# Substitutions in a nanobody against a response regulatory domain-containing protein

The target was a response regulatory domain-containing protein from Pseudomonadota.

Target sequence: MTQSKPSIAIVEDDSDQLHSIEEFLLDSGYSVWGAGSAEAFYKGFTVQPVDVVLLDLGLPGEDGLSVASLLKSRPEVGVIILSARDSLDDRLAGMRAGADRYLVKPVNLLELAANIDATASRLAPRTAVDPAGSLIAATIPVAKAACWVLAMKDWVLSSPQGKCLPLTTHEFMFLQQLLRADGQPVSKRDLSTHLFGARAQNGAERLNLLLTRLRKKAAEAFSEPLPVKTLHQIGYAFTASAQLVQDTQRLH

Starting nanobody, numbered sequentially along its chain: DVQLVESGGGLVQAGGSLRLSCAASGFTFGEALMYWGRQAPGKGREWVSFINEYGNFIAYASSVKGRFTISRDNAKNTLYLQMNNLKPEDTALYYCAKEDETEDGDTSSWGQGTQVTVSS

Backbone model:
Amino acid sequence: MTQSKPSIAIVEDDSDQLHSIEEFLLDSGYSVWGAGSAEAFYKGFTVQPVDVVLLDLGLPGEDGLSVASLLKSRPEVGVIILSARDSLDDRLAGMRAGADRYLVKPVNLLELAANIDATASRLAPRTAVDPAGSLIAATIPVAKAACWVLAMKDWVLSSPQGKCLPLTTHEFMFLQQLLRADGQPVSKRDLSTHLFGARAQNGAERLNLLLTRLRKKAAEAFSEPLPVKTLHQIGYAFTASAQLVQDTQRLH
Amino acid sequence: DVQLVESGGGLVQAGGSLRLSCAASGFTFGEALMYWGRQAPGKGREWVSFINEYGNFIAYASSVKGRFTISRDNAKNTLYLQMNNLKPEDTALYYCAKEDETEDGDTSSWGQGTQVTVSS
Repeated sequence: MTQSKPSIAIVEDDSDQLHSIEEFLLDSGYSVWGAGSAEAFYKGFTVQPVDVVLLDLGLPGEDGLSVASLLKSRPEVGVIILSARDSLDDRLAGMRAGADRYLVKPVNLLELAANIDATASRLAPRTAVDPAGSLIAATIPVAKAACWVLAMKDWVLSSPQGKCLPLTTHEFMFLQQLLRADGQPVSKRDLSTHLFGARAQNGAERLNLLLTRLRKKAAEAFSEPLPVKTLHQIGYAFTASAQLVQDTQRLH
Repeated sequence: DVQLVESGGGLVQAGGSLRLSCAASGFTFGEALMYWGRQAPGKGREWVSFINEYGNFIAYASSVKGRFTISRDNAKNTLYLQMNNLKPEDTALYYCAKEDETEDGDTSSWGQGTQVTVSS
């Protein structure tokens, strides 16, 4: 039937932030509960395990990295760190502790939801929607038709020749929005809102920079131009045949 | 400099047809995505259709799909828009454009436009 959303625990000592994230995720259809400390999380997790944990590193008492390390023994549980710290050392420490993702505050809530879904999809399938899904996973080729492929679970763009480019969160969200539009242009305003939120003041500039960097990466990876075109005062469009696919992440 | 010169507009009765042309110069036409836009009086700019540089990927706004056909002749550096079954709401200044070439998303690559007026 419908794919159920992953269940989520939020570990955040700031009650306003916890409530804000919790409300957004509940309104988006997730099953969510919050804990204001590591100790409250451990108690809650014992009673009601979850698929994904959103973990603030600045917890009182036990360090958030200790929580991530404990969850590392639970490969079925995804861990996303939310942190005000963005230094390379802090990011590396979080990933080494066992996090699947590290997001720097303030977090765009749409970006957060995309990361939750991507992280949950790395886990063993919780629902087998149909037998073809299992067969597809066991025999997934990159699409053989001369078209582009965006793997939603792995965040990989593949060219028609099979060359691959791993994507950042914003690169994935940008391309996904364009591919969902099926060739229709998407306005810079709509893309900026989707990627950065409605309050972003420099969204168009950030989109231009994002696309400039993505085009450079694509030129190196594919030896051909990325088929994303800018239509002045209209927006962006993906201007070649493309498919959105789940992924082949079962191959580890 | 980029030049885009539209032609073929005019006054036509509802249900009628027009064919717009856009003569292009000042850039490598065969390497650029080309598109049509329109602007009715007192309204914002509306995208109509684009065609990629190879002619093998085309998209239309939902309001014109099935009635309008975009095409290009790279040998003549010309973009076309065949407009059939025209309606009064198609009344607008129609202009052609090429893709934005700057990394900053800024361009001045619109033509001056050709007026299409559809009477009821």

All structures and outcomes described here were predicted by a model, and none was measured experimentally.

## Phenylalanine 57 to tryptophan, glutamate 99 to tyrosine

The first mutant, with Trp57 in CDR2 and Tyr99 in CDR3, was predicted to bind more weakly than its parent, the starting nanobody. Phe57 had rested on the target's Gly183 and Thr239 through Ser241, while Glu99 had formed a salt bridge with target Lys229. The mutant could not be placed reliably, so crowding by either larger ring was only a possible explanation. The parent was retained.

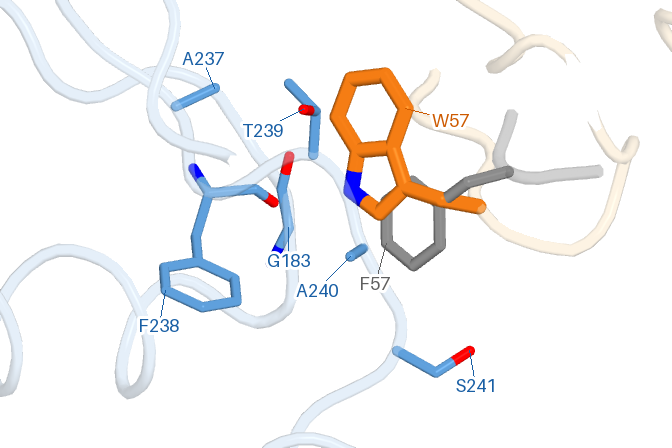
Phenylalanine 57 (gray) to tryptophan (orange), with target residues including Gly183, Thr239 and Ser241 in blue. Throughout, dashed lines are the polar contacts of just the one model drawn; the text goes by what most predictions agree on, which may be fewer bonds.

## Glycine 105 to tyrosine

Changing glycine 105 to tyrosine in CDR3 was predicted to be neutral. Glycine had grazed the target's Lys188 and His232, and tyrosine merely brushed its Asn208. The ring apparently found no surface to settle against, and it was not kept.

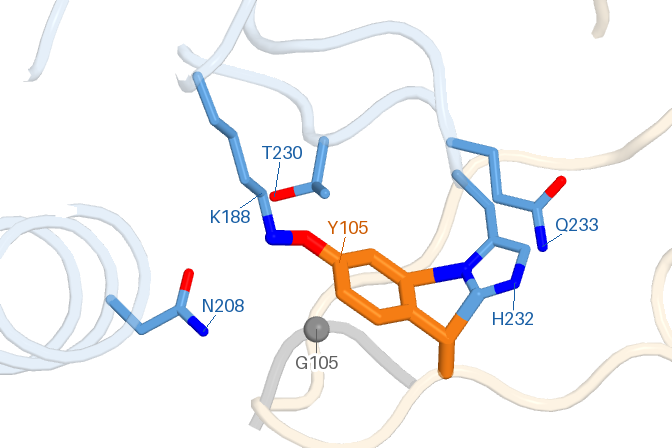
Glycine 105 to tyrosine near target Lys188, Asn208 and His232, with the parent overlaid on the mutant's pose.

## Glutamate 31 to lysine, phenylalanines 50 and 57 to tyrosine

With Lys31 in CDR1 and Tyr50 and Tyr57 in CDR2, the modelled interface improved greatly, and this mutant became the parent. Tyr50 preserved the old ring's packing against target Gly183, Ala237 and Thr239, and added a hydrogen bond to the Gly183 backbone. Tyr57 touched the same residues as before, and position 31 made no lasting contact in either form. The hydroxyl at 50 was thus the likeliest contributor, although this mutant alone could not separate the three substitutions.

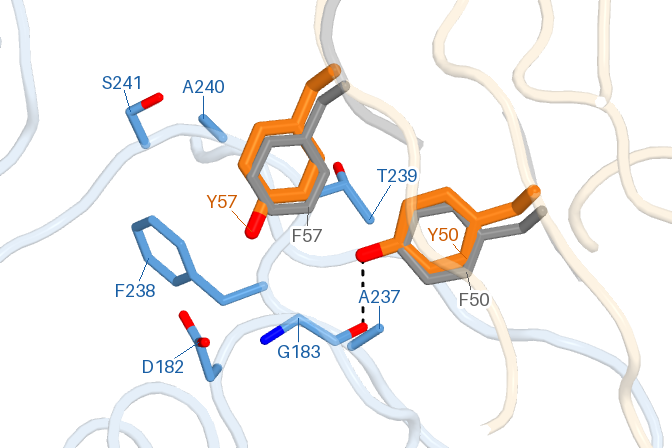
Phenylalanines 50 and 57 to tyrosine, beside target Gly183, Ala237, Thr239 and Ala240.

## Glutamate 53 to lysine, glutamate 103 to glycine

Lys53 in CDR2 and Gly103 in CDR3 made the nanobody far less likely to bind, by the model, and both were discarded. In the parent, Glu53 formed a salt bridge with target Lys229, while Glu103 lay against target Asn208 and hydrogen-bonded through its backbone to Lys188. No dependable complex emerged for the mutant. Lysine may have repelled Lys229, and glycine may have loosened the loop.

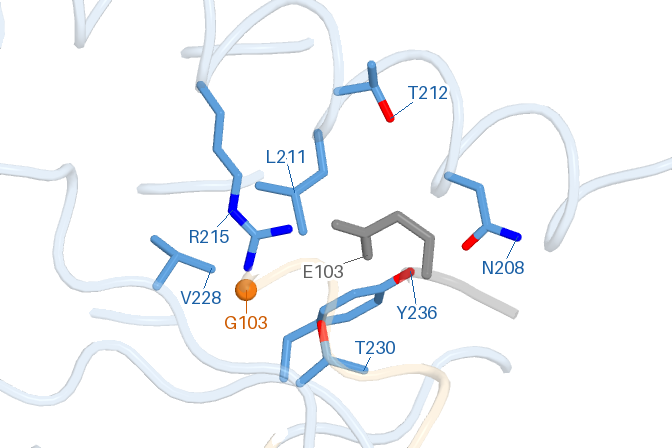
Glutamate 103 to glycine near target Asn208, Thr212 and Arg215, with the mutant overlaid on the parent's pose.

## Aspartate 104 to glutamate

Changing aspartate 104 to glutamate in CDR3 left predicted binding essentially unchanged. Aspartate had only skimmed the target's Asn208 and His232, and glutamate only skimmed Asn208. The same charge on a longer side chain found no new partner, and the parent stayed.

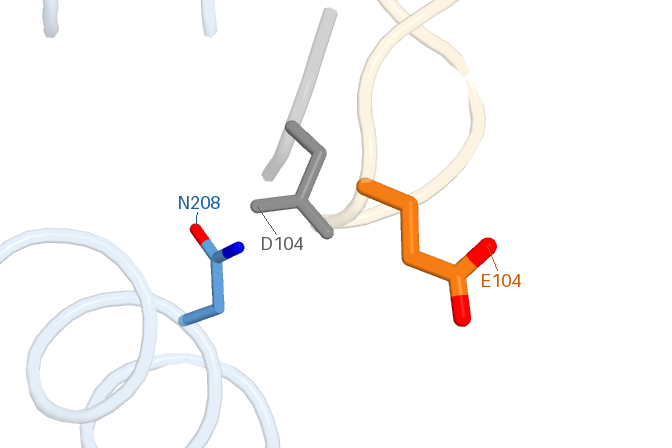
Aspartate 104 to glutamate near target Asn208, with the parent overlaid on the mutant's pose.

## Tyrosines 50 and 57 to phenylalanine, glutamate 99 to tyrosine

When both CDR2 rings reverted to phenylalanine and Tyr99 entered CDR3, the modelled interface deteriorated sharply. The mutant had no trustworthy placement and was dropped. It lacked both the hydroxyl that had bonded to target Gly183 and the carboxylate at 99 that had paired with target Lys229. Tyr99 had now appeared in two weaker designs, though never alone.

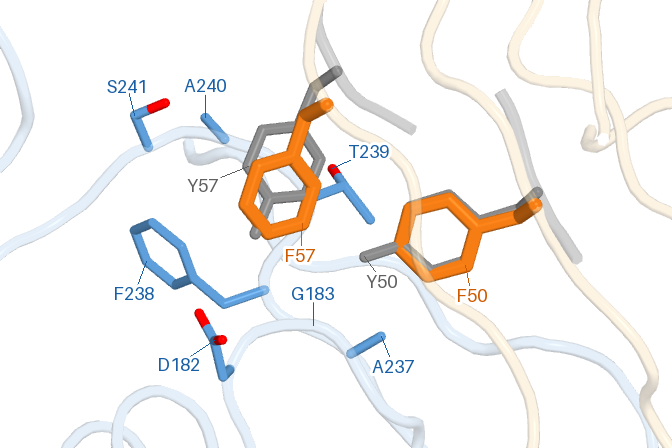
Tyrosines 50 and 57 to phenylalanine, beside target Gly183, Ala237 and Thr239.

## Alanine 59 to arginine, glutamate 103 to tryptophan

The mutant carrying Arg59 in CDR2 and Trp103 in CDR3 was predicted to bind more tightly, and it became the parent. Alanine had hardly reached target Gly183. Arginine packed against it and engaged the neighbouring Asp182 through a salt bridge and a hydrogen bond to its backbone, a good use of a long, positive side chain. Trp103 kept the backbone bond to target Lys188 and the packing on Asn208, and also reached Thr230. Either substitution, or both, could have supplied the gain.

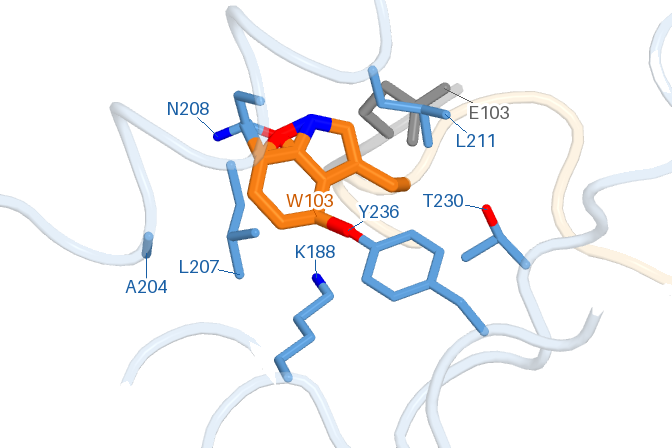
Glutamate 103 to tryptophan, among target Lys188, Asn208 and Thr230.

## Tyrosine 50 to phenylalanine, arginine 59 to alanine, tryptophan 103 to glutamate

Restoring Phe50, Ala59 and Glu103 together was predicted to be strongly deleterious, so the parent stood. The side chains that had bonded to target Asp182 and Gly183 were gone, and the model found no convincing arrangement. This mutant differed from the previous parent only in lacking the hydroxyl at 50, which supported the inference that its hydrogen bond helped anchor the nanobody.

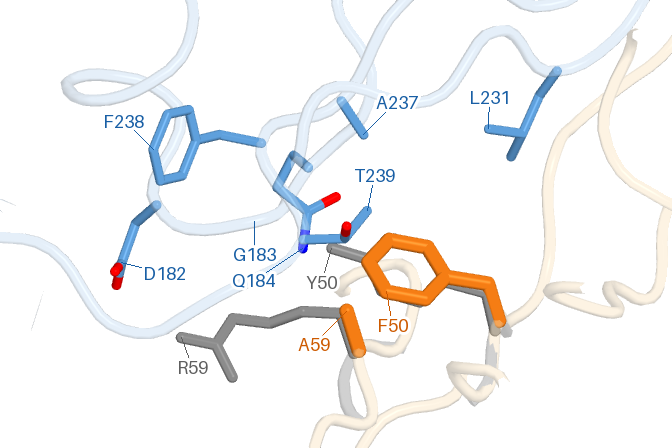
Tyrosine 50 to phenylalanine and arginine 59 to alanine, beside target Asp182, Gly183 and Ala237.

## Glutamate 99 to serine

Changing glutamate 99 to serine in CDR3 made the nanobody more likely to bind, by the model, and was carried forward. Glutamate's packing and salt bridge with target Lys229 gave way to a hydrogen bond from serine to the backbone of target Thr230. Nearby, the binder's Asp100 lost its backbone bond and packing with Thr230, while its Glu101 gained contact with target Pro225. The salt bridge from 99 was therefore dispensable, and a small polar residue seemed to let the loop settle more favorably.

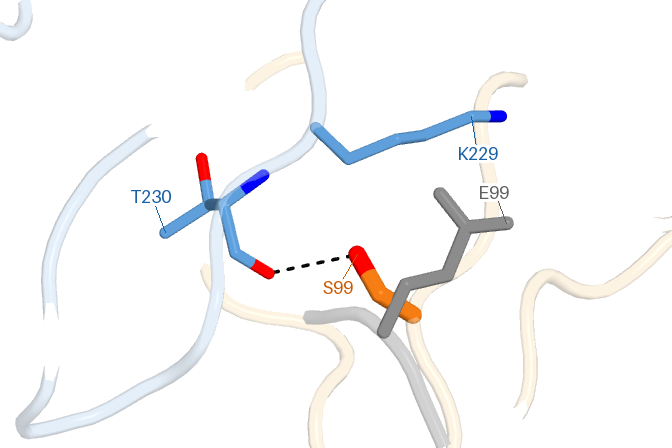
Glutamate 99 to serine, beside target Lys229 and Thr230.

## Tyrosine 35 to histidine

The substitution of tyrosine 35 to histidine in CDR1 was predicted to be highly deleterious and was rejected. Both rings lay against target Leu231, but only tyrosine hydrogen-bonded to the backbone of target His232. Histidine was probably too short to span that gap, and a new contact between the binder's Tyr50 and Leu231 did not compensate.

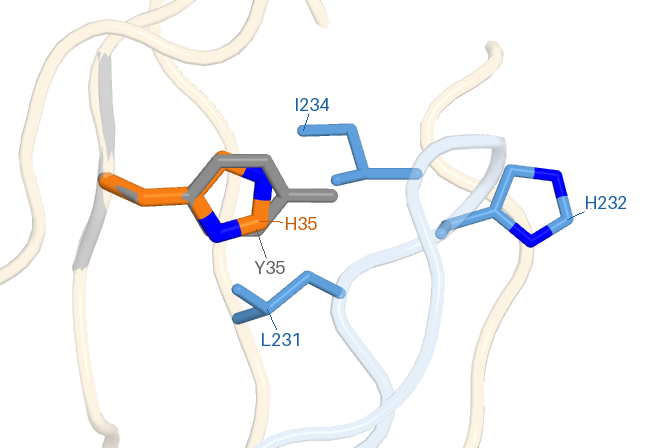
Tyrosine 35 to histidine near target Leu231, His232 and Ile234, with the parent overlaid on the mutant's pose.

## Leucine 33 to tyrosine, tyrosine 57 to tryptophan, aspartate 100 to lysine

With Tyr33, Trp57 and Lys100, one in each CDR, the nanobody was predicted to bind much more weakly, and the parent remained. Locally, the contacts looked richer. Tyr33 kept leucine's packing on target Lys229 and Thr239 and bonded to the Thr239 backbone, while Trp57 added target Ser241 to its contacts with Thr239 and Ala240. Position 100 stayed at the margin.

However, the binder's Glu53 lost its salt bridge with Lys229. The larger ring at 33 or the positive charge at 100 may have disturbed that lysine, outweighing the additions.

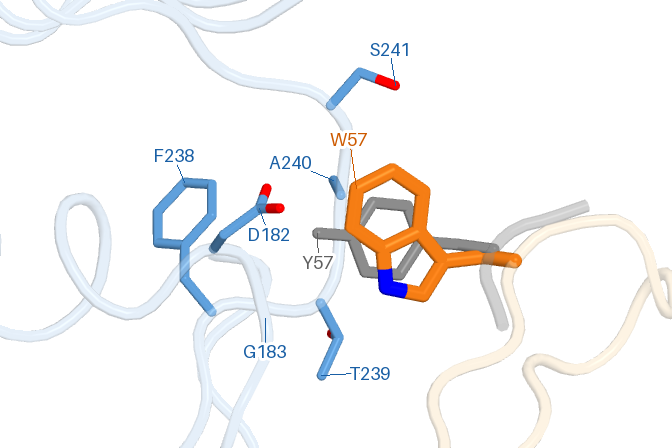
Tyrosine 57 to tryptophan, beside target Thr239, Ala240 and Ser241.

## Tyrosine 50 to serine

On changing tyrosine 50 to serine in CDR2, the modelled interface deteriorated severely, so tyrosine stayed. Serine only grazed target Leu231, giving up the bond to Gly183 and the packing on Gly183, Ala237 and Thr239. The binder's Glu101 also lost contact with target Pro225. The hydroxyl apparently needed the ring to fill the space and carry it to its partner.

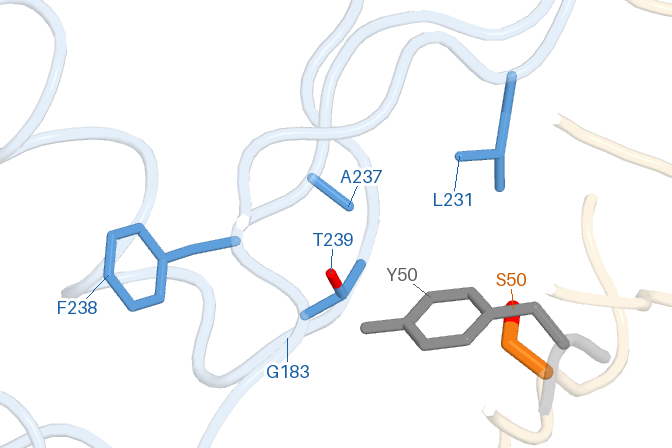
Tyrosine 50 to serine, among target Gly183, Leu231, Ala237 and Thr239.

## Serine 99 and aspartate 100 to arginine, tryptophan 103 to leucine

A CDR3 bearing Arg99, Arg100 and Leu103 left the nanobody far less likely to bind, by the model, and was set aside. In the parent, Ser99 bonded to target Thr230, whereas Trp103 by now only brushed target Arg215. The mutant's position was too uncertain to read contacts from, but two bulky positive residues near target Lys229 plausibly brought crowding and repulsion.

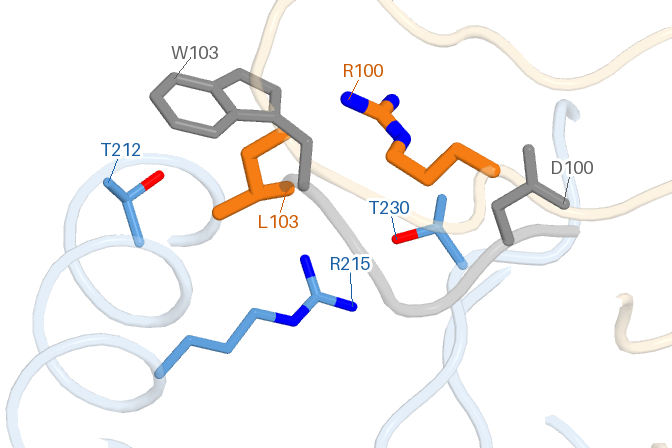
Tryptophan 103 to leucine and aspartate 100 to arginine near target Thr212, Arg215 and Thr230, with the mutant overlaid on the parent's pose.

## Tyrosine 50 to glutamine, tyrosine 57 to threonine

Gln50 and Thr57 in CDR2 were together predicted to be strongly deleterious and were not kept. The two tyrosines had covered the target's Gly183, Ala237, Thr239 and Ala240, and without them no reliable complex was found. Smaller polar side chains presumably could not replace those broad faces, though the loss at 50 alone might have sufficed.

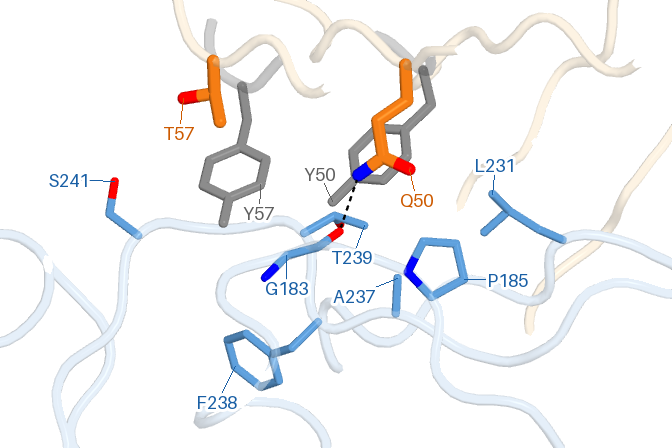
Tyrosine 50 to glutamine and tyrosine 57 to threonine, beside target Gly183, Ala237 and Thr239.

## The final design and what the target wanted

The best design was the Ser99 mutant, which had inherited Lys31, Tyr50, Tyr57, Arg59 and Trp103. Its interface was modelled with confidence, and it was predicted to bind much more tightly than the starting nanobody.

Final sequence: DVQLVESGGGLVQAGGSLRLSCAASGFTFGKALMYWGRQAPGKGREWVSYINEYGNYIRYASSVKGRFTISRDNAKNTLYLQMNNLKPEDTALYYCAKSDETWDGDTSSWGQGTQVTVSS

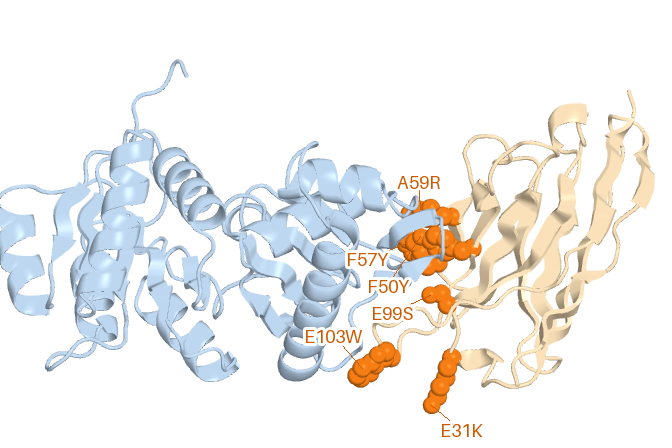
The final complex, with the target pale blue, the binder pale orange and the substituted side chains as orange spheres.

The predictions favored side chains that hydrogen-bonded to the target's backbone: tyrosine at 35 for His232, tyrosine at 50 for Gly183, and a small serine at 99 for Thr230. They also appeared to favor matched charges, with the binder's Arg59 facing Asp182 and its Glu53 and Glu101 facing Lys229, although none was tested alone. Leu33 and Tyr57 supplied packing around target Thr239. The framework's Trp47 and Trp110, never varied, lay against target Gln184, Pro185 and Ile234, and against His232 and Gln233, respectively.

The substitutions at 104 and 105 offered nothing, and neither Lys31 nor Trp103 had a clear role in the final interface. The predictions argued against shortening the tyrosines at 35 and 50 and, less certainly, against bulk at 99 or positive charge near the target's Lys229.